# Fitting an antibody to an actinomycete DNA-binding protein

The surface this antibody covers is made of helices, a loop that links them, and a neighbouring stretch of strand and loop. It belongs to a DNA-binding protein from Actinomycetes, and it mixes charged arginines and glutamates with the rings of proline, tryptophan and histidine.

Target sequence: MSKSLSTGQLSERWERSPRWIAEQAKAGAIPGAWKLGHLWRFLEADIEAHELAQAVGSNIFELSDQAQRRRTA

Starting antibody Fv: VH: EVQLQQSGAELVRAGSSVKMSCKASGYTFTDFDMNWVKQRPGQGLEWIGYIDPDDDFIKYNEKFKGKTTLTVDKSSSTAYMQLRSLTSEDSAVYFCARDDYTNSNSDGNYWGQGTTLTVSS VL: DISMTQGTSSLSARLGDRVTISCRASQDIGKFLNWYQQKPDGTVSLLIYYASKLQSGVPSRFSGSGSGTDYSLTISTLEQEDIATYFCQQDYKDPLTFGGGTKLEIK

Modelled complex:
């Protein structure tokens, strides 16, 4: 069972307005986002993976190696 | 037609509490956040916070966190704001405003007519 | 907190004039900038969102522009009904914050 976040929960987590979150989701910039009716939902596992990728992205060479080593199926 | 109908003007004494309402109609109440905004006479606008009626998530402007309580009643499609420990600084017009950030759509923003609060002595 | 500065608190212009109202954010807000109109009777409505997108039902004489920290609202041909106070508001990061407003009068 996957845990999901609301736009408000992600807004607080990322310290951005709910509108910013929704615009990123609409643009396809947030992996694991989907619409449940009018509402956006975000799979927490995908959010965590996204956060990890952003955190190590400052060194493109080093990030690529680390991301590949941590990949699972 | 989307409408936000706010409760009537209030005249209250300092130190007391007040609870004002914002009744929504013309849309699915739980689909949109409800924001509250303060405007003191002749002044600009201050964002108080919002409540998501779907999951009851609330975000307060830190300035208002100890002053305000936001709630909703889904069965009546009504949002409430309570202000406590009233002072003259709380005399203002208070607006509710619906925001449609989930669709990022131009058709999502509506404001109530405002509730005037006057705090005496 | 992101502060929003409207450099002009009051502006007078003639009917038919092109009017520009400016707004500056204390940091880059990525075009997450709204413009609101408050009529003399107190009625507030959204005019522009995301810096340049026109709210449904708003006359095309209104337009918005800007990026980063600098934004503006333009009324191409001022009409009597445009007498109002105009507020910018950032919608980038909580707490949401408003500019101090620009009161527009017709001379």
């Amino acid at each position: 069972m996957s845990k999901s976040l609301s736009t408000g929960q992600l807004s607080e987590r990322w310290e951005r307005s709910p509108r910013w979150i929704a615009e990123q989701a609409k643009a396809g910039a947030i992996p694991g986002a989907w619409k449940l009716g009018h509402l956006w939902r975000f799979l927490e596992a995908d959010i965590e993976a996204h956060e990890l990728a952003q955190a190590v992205g400052s060194n493109i060479f080093e990030l690529s190696d680390q991301a590949q080593r941590r990949r699972t199926a | 037609e989307v409408q936000l109908q706010q409760s009537g003007a209030e005249l209250v004494r300092a130190g007391s509490s007040v609870k004002m309402s914002c009744k929504a109609s013309g849309y699915t109440f739980t689909d949109f956040d409800m924001n509250w905004v303060k405007q003191r006479p002749g002044q600009g606008l201050e964002w108080i916070g919002y409540i998501d009626p779907d999951d009851d998530f609330i975000k307060y402007n830190e300035k208002f966190k100890g002053k305000t309580t936001l709630t909703v009643d889904k069965s009546s499609s009504t949002a409430y704001m309570q202000l406590r420990s009233l002072t003259s600084e709380d005399s203002a017009v208070y607006f509710c405003a619906r925001d449609d950030y989930t669709n990022s759509n131009s058709d999502g923003n509506y404001w109530g007519q405002g509730t005037t609060l006057t705090v005496s002595s | 907190d992101i502060s929003m500065t409207q450099g002009t608190s009051s502006l007078s212009a003639r009917l038919g004039d092109r009017v520009t109202i400016s707004c500056r954010a204390s940091q880059d807000i990525g075009k997450f900038l709204n413009w609101y109109q408050q009529k003399p009777d107190g009625t507030v409505s959204l005019l522009i969102y995301y810096a340049s997108k026109l709210q449904s039902g708003v006359p095309s004489r209104f337009s918005g522009s800007g990026s980063g920290t600098d934004y503006s609202l333009t009324i191409s041909t001022l009409e009597q009904e445009d007498i109002a106070t105009y507020f910018c508001q950032q919608d980038y990061k909580d707490p949401l914050t408003f500019g101090g407003g620009t009161k527009l009068e017709i001379k």

Numbering is sequential along each chain. Antibody residues are marked heavy or light, and all others are the target's. Every structure and every effect on binding described here is computed, not measured.

At the start, the light chain meets the target around Arg16, Ser17 and Trp20, while the heavy chain covers Pro18, the helix around Gln9 and the region around His38. Both reach Arg19. Each design makes one mutation in the running best and is compared with it.

## 1. Heavy D107Y

Q: Heavy Asp107, in CDR-H3, has no lasting contact with the target. What does D107Y do?

A: Computed binding is about level, and the starting design stays. The tyrosine rests against Arg19, but the contact brings no clear benefit.

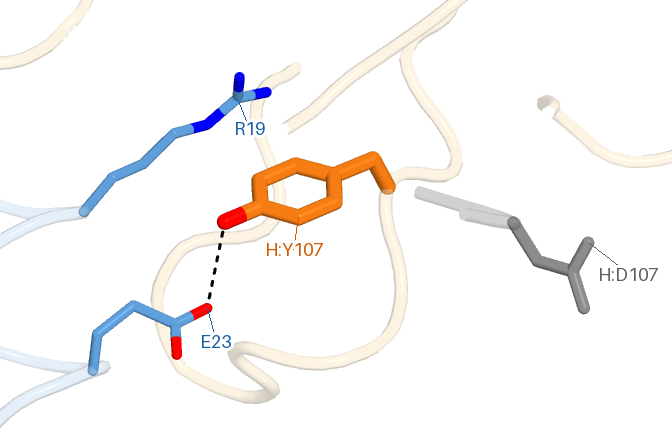
Heavy D107Y, with the old binder laid onto the new pose, the old side chain gray, the new one orange, and target Arg19 and Glu23 blue. Dashes in these pictures mark polar contacts in a single prediction; a bond that most other predictions lack is treated as absent in the text.

## 2. Light Y92D

Q: Light Tyr92, in CDR-L3, lies against Arg16 and Trp20, hydrogen-bonds to Arg16 and pairs backbones with Ser17. How does Y92D fare?

A: It is a poorer predicted binder and is dropped. No reliable pose emerges, but aspartate probably cannot replace the ring's broad surface, even with an arginine nearby.

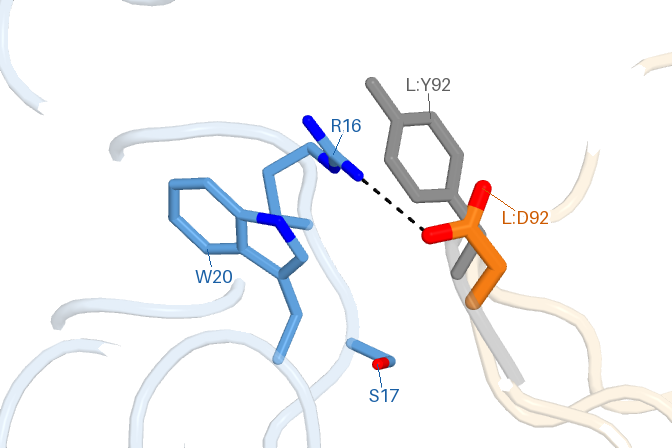
Light Y92D with target Arg16, Ser17 and Trp20.

## 3. Light D91S

Q: Light Asp91, in CDR-L3, sits against Arg19 in a salt bridge, and its backbone hydrogen-bonds to Ser17. What follows from D91S?

A: The calculation disfavors it, so the aspartate stays. The variant's placement is uncertain, though the likely cost is that neutral serine cannot balance Arg19's charge.

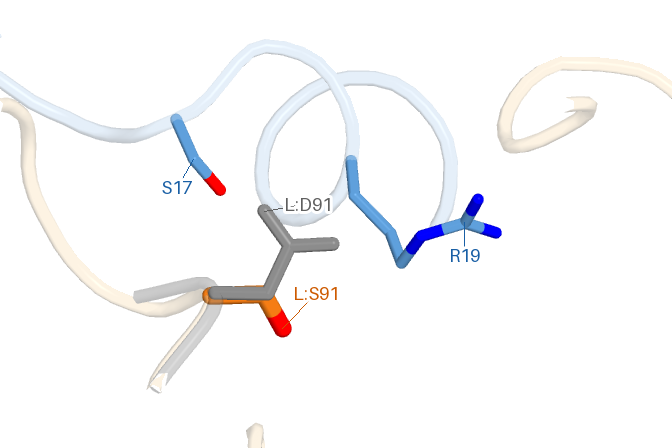
Light D91S, laid onto the earlier design's pose, with target Ser17 and Arg19.

## 4. Light L96P

Q: Light Leu96, in CDR-L3, only grazes Ser17. Does L96P change anything?

A: Predicted binding hardly moves, and the mutation is not kept. Proline makes no steady contact, suggesting that the glancing touch matters little.

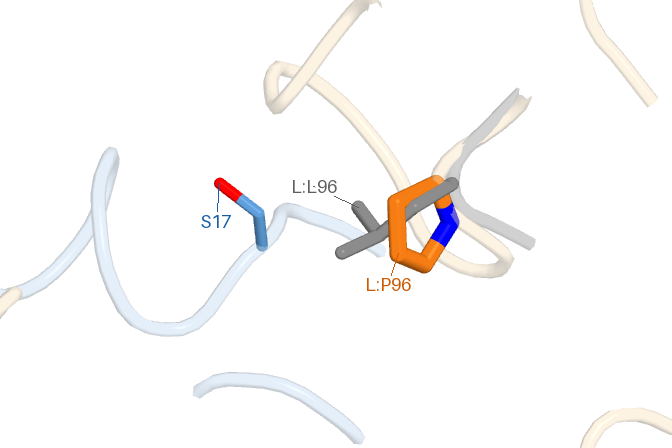
Light L96P with target Ser17.

## 5. Light F32W

Q: Light Phe32, in CDR-L1, nestles against Arg19, Trp20 and Glu23. What happens with F32W?

A: Computed binding goes down, and phenylalanine remains. The new pose is too uncertain to read, but the larger ring may crowd this spot.

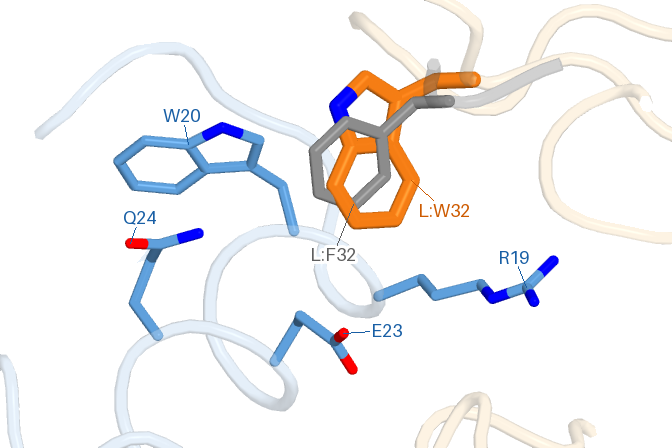
Light F32W with target Arg19, Trp20, Glu23 and Gln24.

## 6. Light D94L

Q: Light Asp94, in CDR-L3, brushes Ser11, Ser17 and Pro18. How does D94L compare?

A: It is a far better predicted binder and becomes the running best. Leucine settles against Ser17 and Pro18, and heavy Lys59 gains a salt bridge with Glu12. A nonpolar side chain probably suits the proline ring better than a carboxylate, which is costly to remove from water.

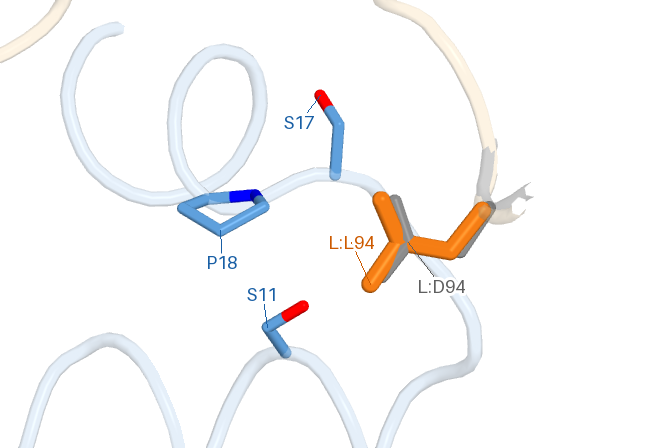
Light D94L with target Ser11, Ser17 and Pro18.

## 7. Light L94E

Q: Light Leu94 now covers Ser17 and Pro18. What does L94E bring?

A: Computed binding falls sharply, so leucine stays. Glutamate packs only against Pro18. Heavy Asp54 leaves Leu39, although heavy Thr102 gains a hydrogen bond to the His38 backbone. With both acids far behind leucine, this position appears to prefer a hydrophobic group.

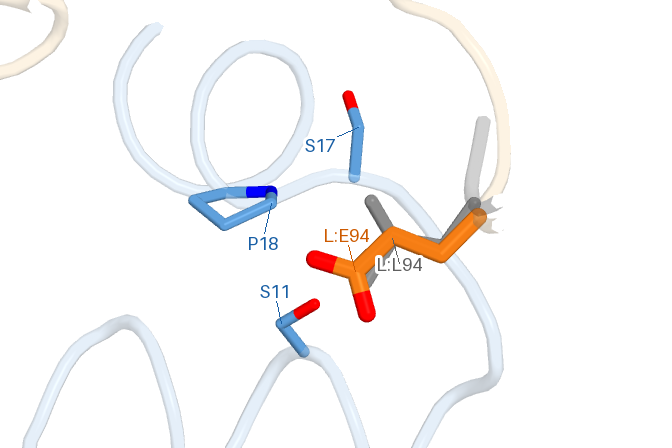
Light L94E with target Ser11, Ser17 and Pro18.

## 8. Heavy F32L

Q: Heavy Phe32, in CDR-H1, makes only faint contact with His38. What is the effect of F32L?

A: It is expected to hurt and is set aside. Leucine has no stable target contact. So small a change hardly explains the result, and perhaps the ring supports the antibody's own loops.

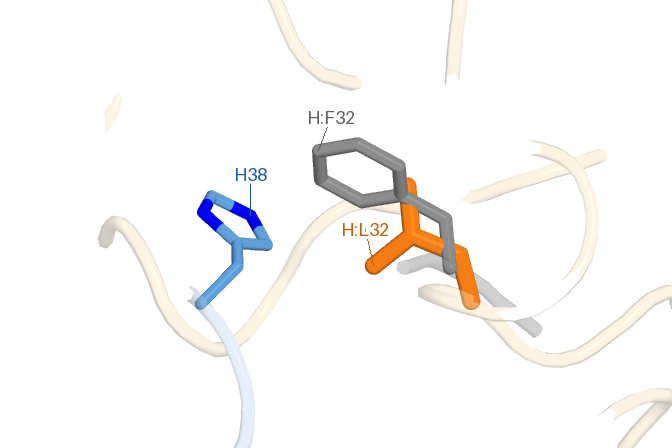
Heavy F32L with target His38.

## 9. Light Y92S

Q: Light Tyr92 still lies against Arg16 and Trp20, with hydrogen bonds to Arg16 and Ser17. How does Y92S do?

A: The calculation strongly disfavors it, and tyrosine is retained. Serine hydrogen-bonds to Arg16 and Ser17, but the packing disappears, as does heavy Lys59's bridge to Glu12. Together with the aspartate variant, this suggests that the aromatic ring supplies something polar contacts cannot.

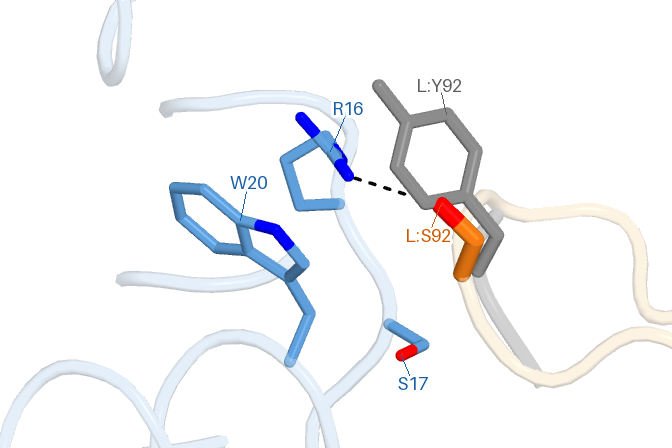
Light Y92S with target Arg16, Ser17 and Trp20.

## 10. Light Y49K

Q: Light Tyr49 is a framework residue with no consistent target contact. What comes of Y49K?

A: The design is a much poorer predicted binder and is discarded. Lysine puts a positive charge near Arg19, while heavy Asp54 loses Leu39 and heavy Lys59 loses its bridge to Glu12. Repulsion may be unsettling the wider interface.

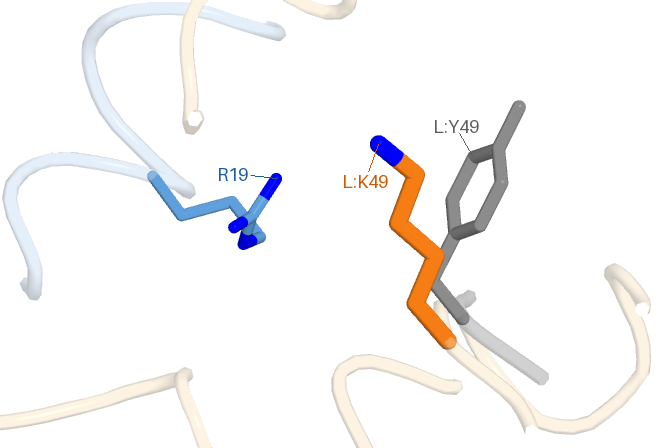
Light Y49K with target Arg19.

## 11. Heavy S104P

Q: In the running best, heavy Ser104 of CDR-H3 has no regular target partner. What does S104P do?

A: The calculation finds little difference, so serine stays. Proline leans on Lys35, but any gain may be offset by its restricted backbone.

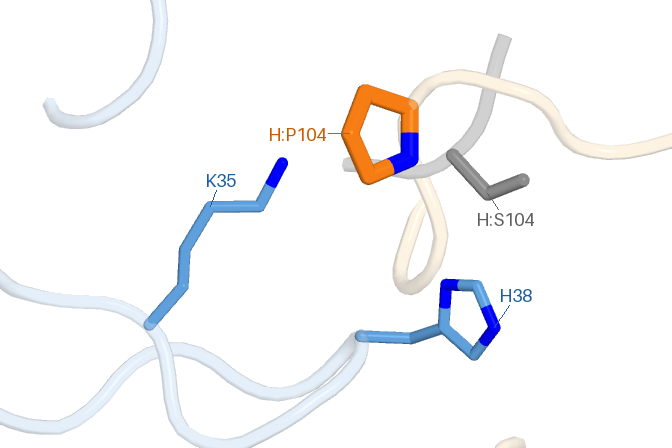
Heavy S104P with target Lys35 and His38.

## 12. Heavy N103S

Q: Heavy Asn103, also in CDR-H3, currently rests on His38. How does N103S turn out?

A: Computed binding goes up, making this the running best. Serine only skims His38 and Leu39, but heavy Ser104 and heavy Asn105 gain hydrogen bonds to His38, including a backbone pairing from heavy Ser104. Heavy Asp31 lets go of His38. The smaller residue plausibly lets the loop settle more closely around the histidine.

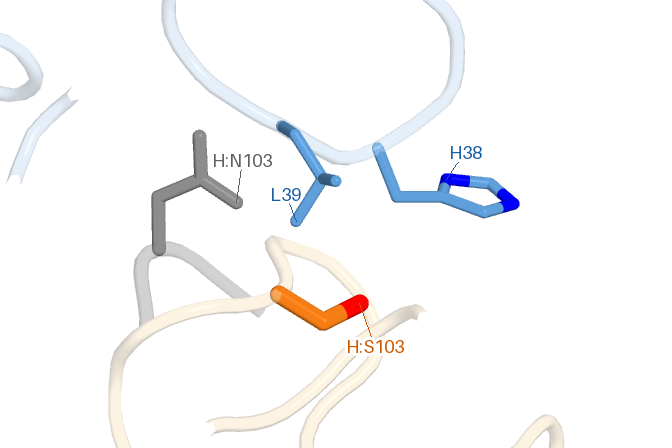
Heavy N103S with target His38 and Leu39, the old binder laid onto the new pose.

## 13. Heavy D107Y in the new background

Q: Heavy Asp107 still lacks a steady target contact. What does D107Y do now?

A: This time it is disfavored by the calculation, and it is left out. Tyrosine finds no lasting partner. Heavy Asp31 regains His38, but heavy Ser104 loses its backbone pairing there, heavy Asn105 its packing there, and light Lys93 its packing on Arg16. A previously neutral mutation seems to disturb the rearranged loop.

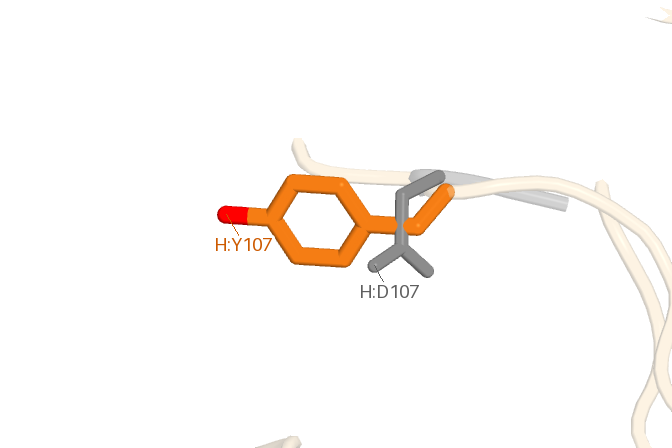
Heavy D107Y, with no target residue close enough to draw.

## 14. Heavy Y50N

Q: Heavy Tyr50, in CDR-H2, presses against Pro18. What happens with Y50N?

A: Computed binding drops steeply, and tyrosine stays. Asparagine keeps no target contact. Heavy Lys59 trades its Glu12 bridge for packing on Gly8 and Ser11, and heavy Asp100 loses a bridge to Arg19. At His38, heavy Ser104's backbone pairing breaks and heavy Asp31 returns. The ring on Pro18 probably helps position the whole antibody.

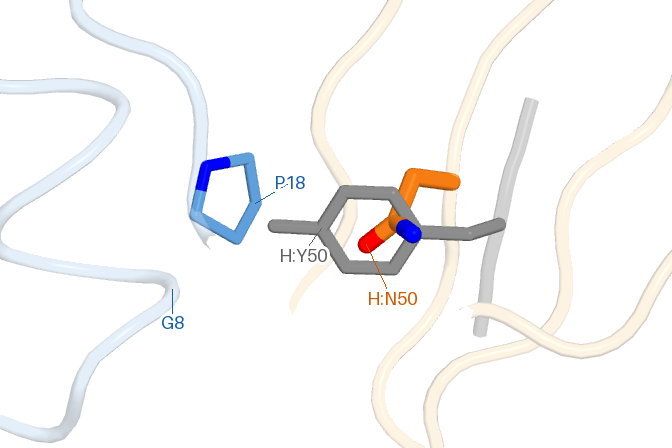
Heavy Y50N with target Gly8 and Pro18.

## 15. Heavy D52A

Q: Heavy Asp52, in CDR-H2, has no persistent target contact. How does D52A fare?

A: It is favored by the calculation and becomes the running best. Alanine has no steady contact either, but heavy Asp55 gains a hydrogen bond to Ser6. Heavy Ser104 loses a hydrogen bond to His38 while keeping the backbone pairing. The benefit looks indirect, perhaps from easing repulsion within an aspartate-rich loop.

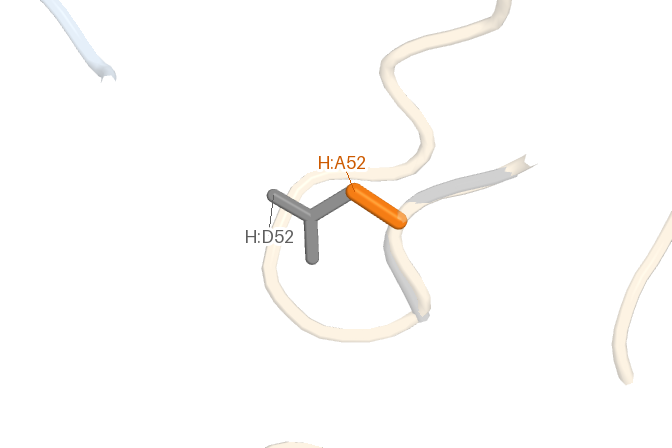
Heavy D52A, with the old binder laid onto the new pose and no target residue near enough to draw.

## 16. Light N34K

Q: Light Asn34, in CDR-L1, just reaches Arg19. What follows from N34K?

A: It is expected to hurt, so asparagine remains. Lysine sits close to Arg19, and repulsion between like charges is the likely cause, as at light position 49.

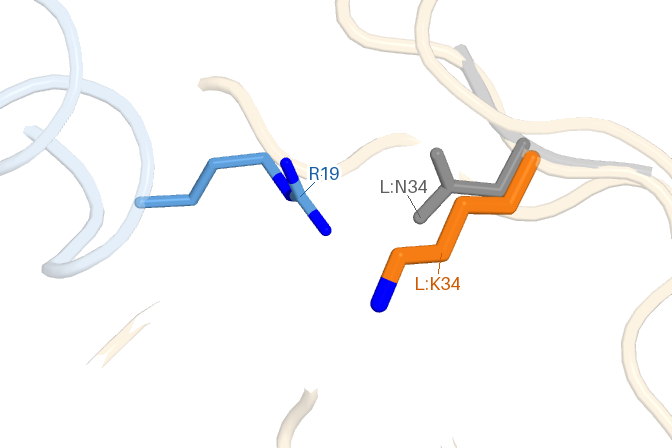
Light N34K with target Arg19.

## 17. Heavy D100W

Q: Heavy Asp100, in CDR-H3, forms a salt bridge with Arg19. How does D100W compare?

A: It is a poorer predicted binder and is not carried forward. Tryptophan lies against Arg19, but the bridge goes, along with heavy Ser104's backbone pairing with His38. Packing apparently does not make up for those losses.

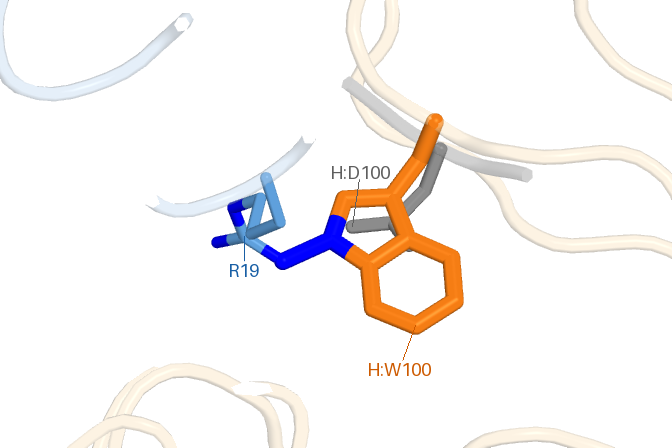
Heavy D100W with target Arg19.

## The resulting antibody

The overall best is design 15, which carries light D94L, heavy N103S and heavy D52A. It is a far better predicted binder than the start, and its interface is modelled with confidence.

Final sequence: VH: EVQLQQSGAELVRAGSSVKMSCKASGYTFTDFDMNWVKQRPGQGLEWIGYIAPDDDFIKYNEKFKGKTTLTVDKSSSTAYMQLRSLTSEDSAVYFCARDDYTSSNSDGNYWGQGTTLTVSS VL: DISMTQGTSSLSARLGDRVTISCRASQDIGKFLNWYQQKPDGTVSLLIYYASKLQSGVPSRFSGSGSGTDYSLTISTLEQEDIATYFCQQDYKLPLTFGGGTKLEIK

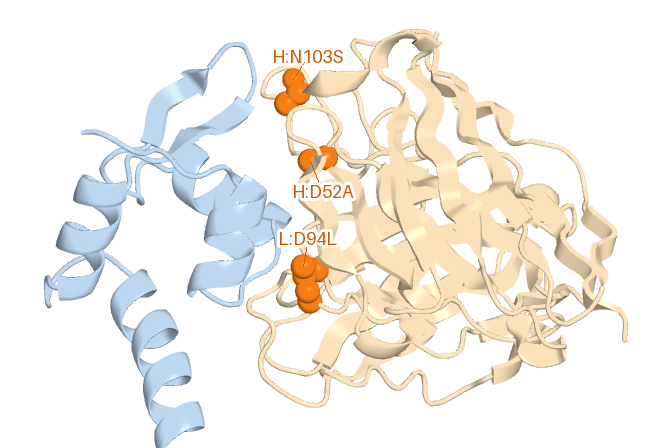
The whole final complex, with the target pale blue, the antibody pale orange and the side chains that differ from the start as orange spheres.

## What this target wants

Around Pro18, the predictions favor nonpolar cover from leucine at light 94 and the tyrosine ring at heavy 50. Beside Trp20 they favor the original aromatics, light Tyr92 and light Phe32. For Arg19 they favor acidic partners, light Asp91 and heavy Asp100.

Toward the edges, the calculation prefers small side chains, serine at heavy 103 and alanine at heavy 52, which seem to let their neighbours engage His38 and Ser6. Heavy Phe57 and heavy Lys59 meet the helix bearing Glu12, though neither is tested by mutation.

The predictions argue against acids at light 94, lysines near Arg19, tryptophan at light 32, and smaller replacements for the rings at light 92, heavy 50 and heavy 32. They also give no reward for adding an aromatic against Arg19 in place of an aspartate, so a new contact is best weighed against what it displaces.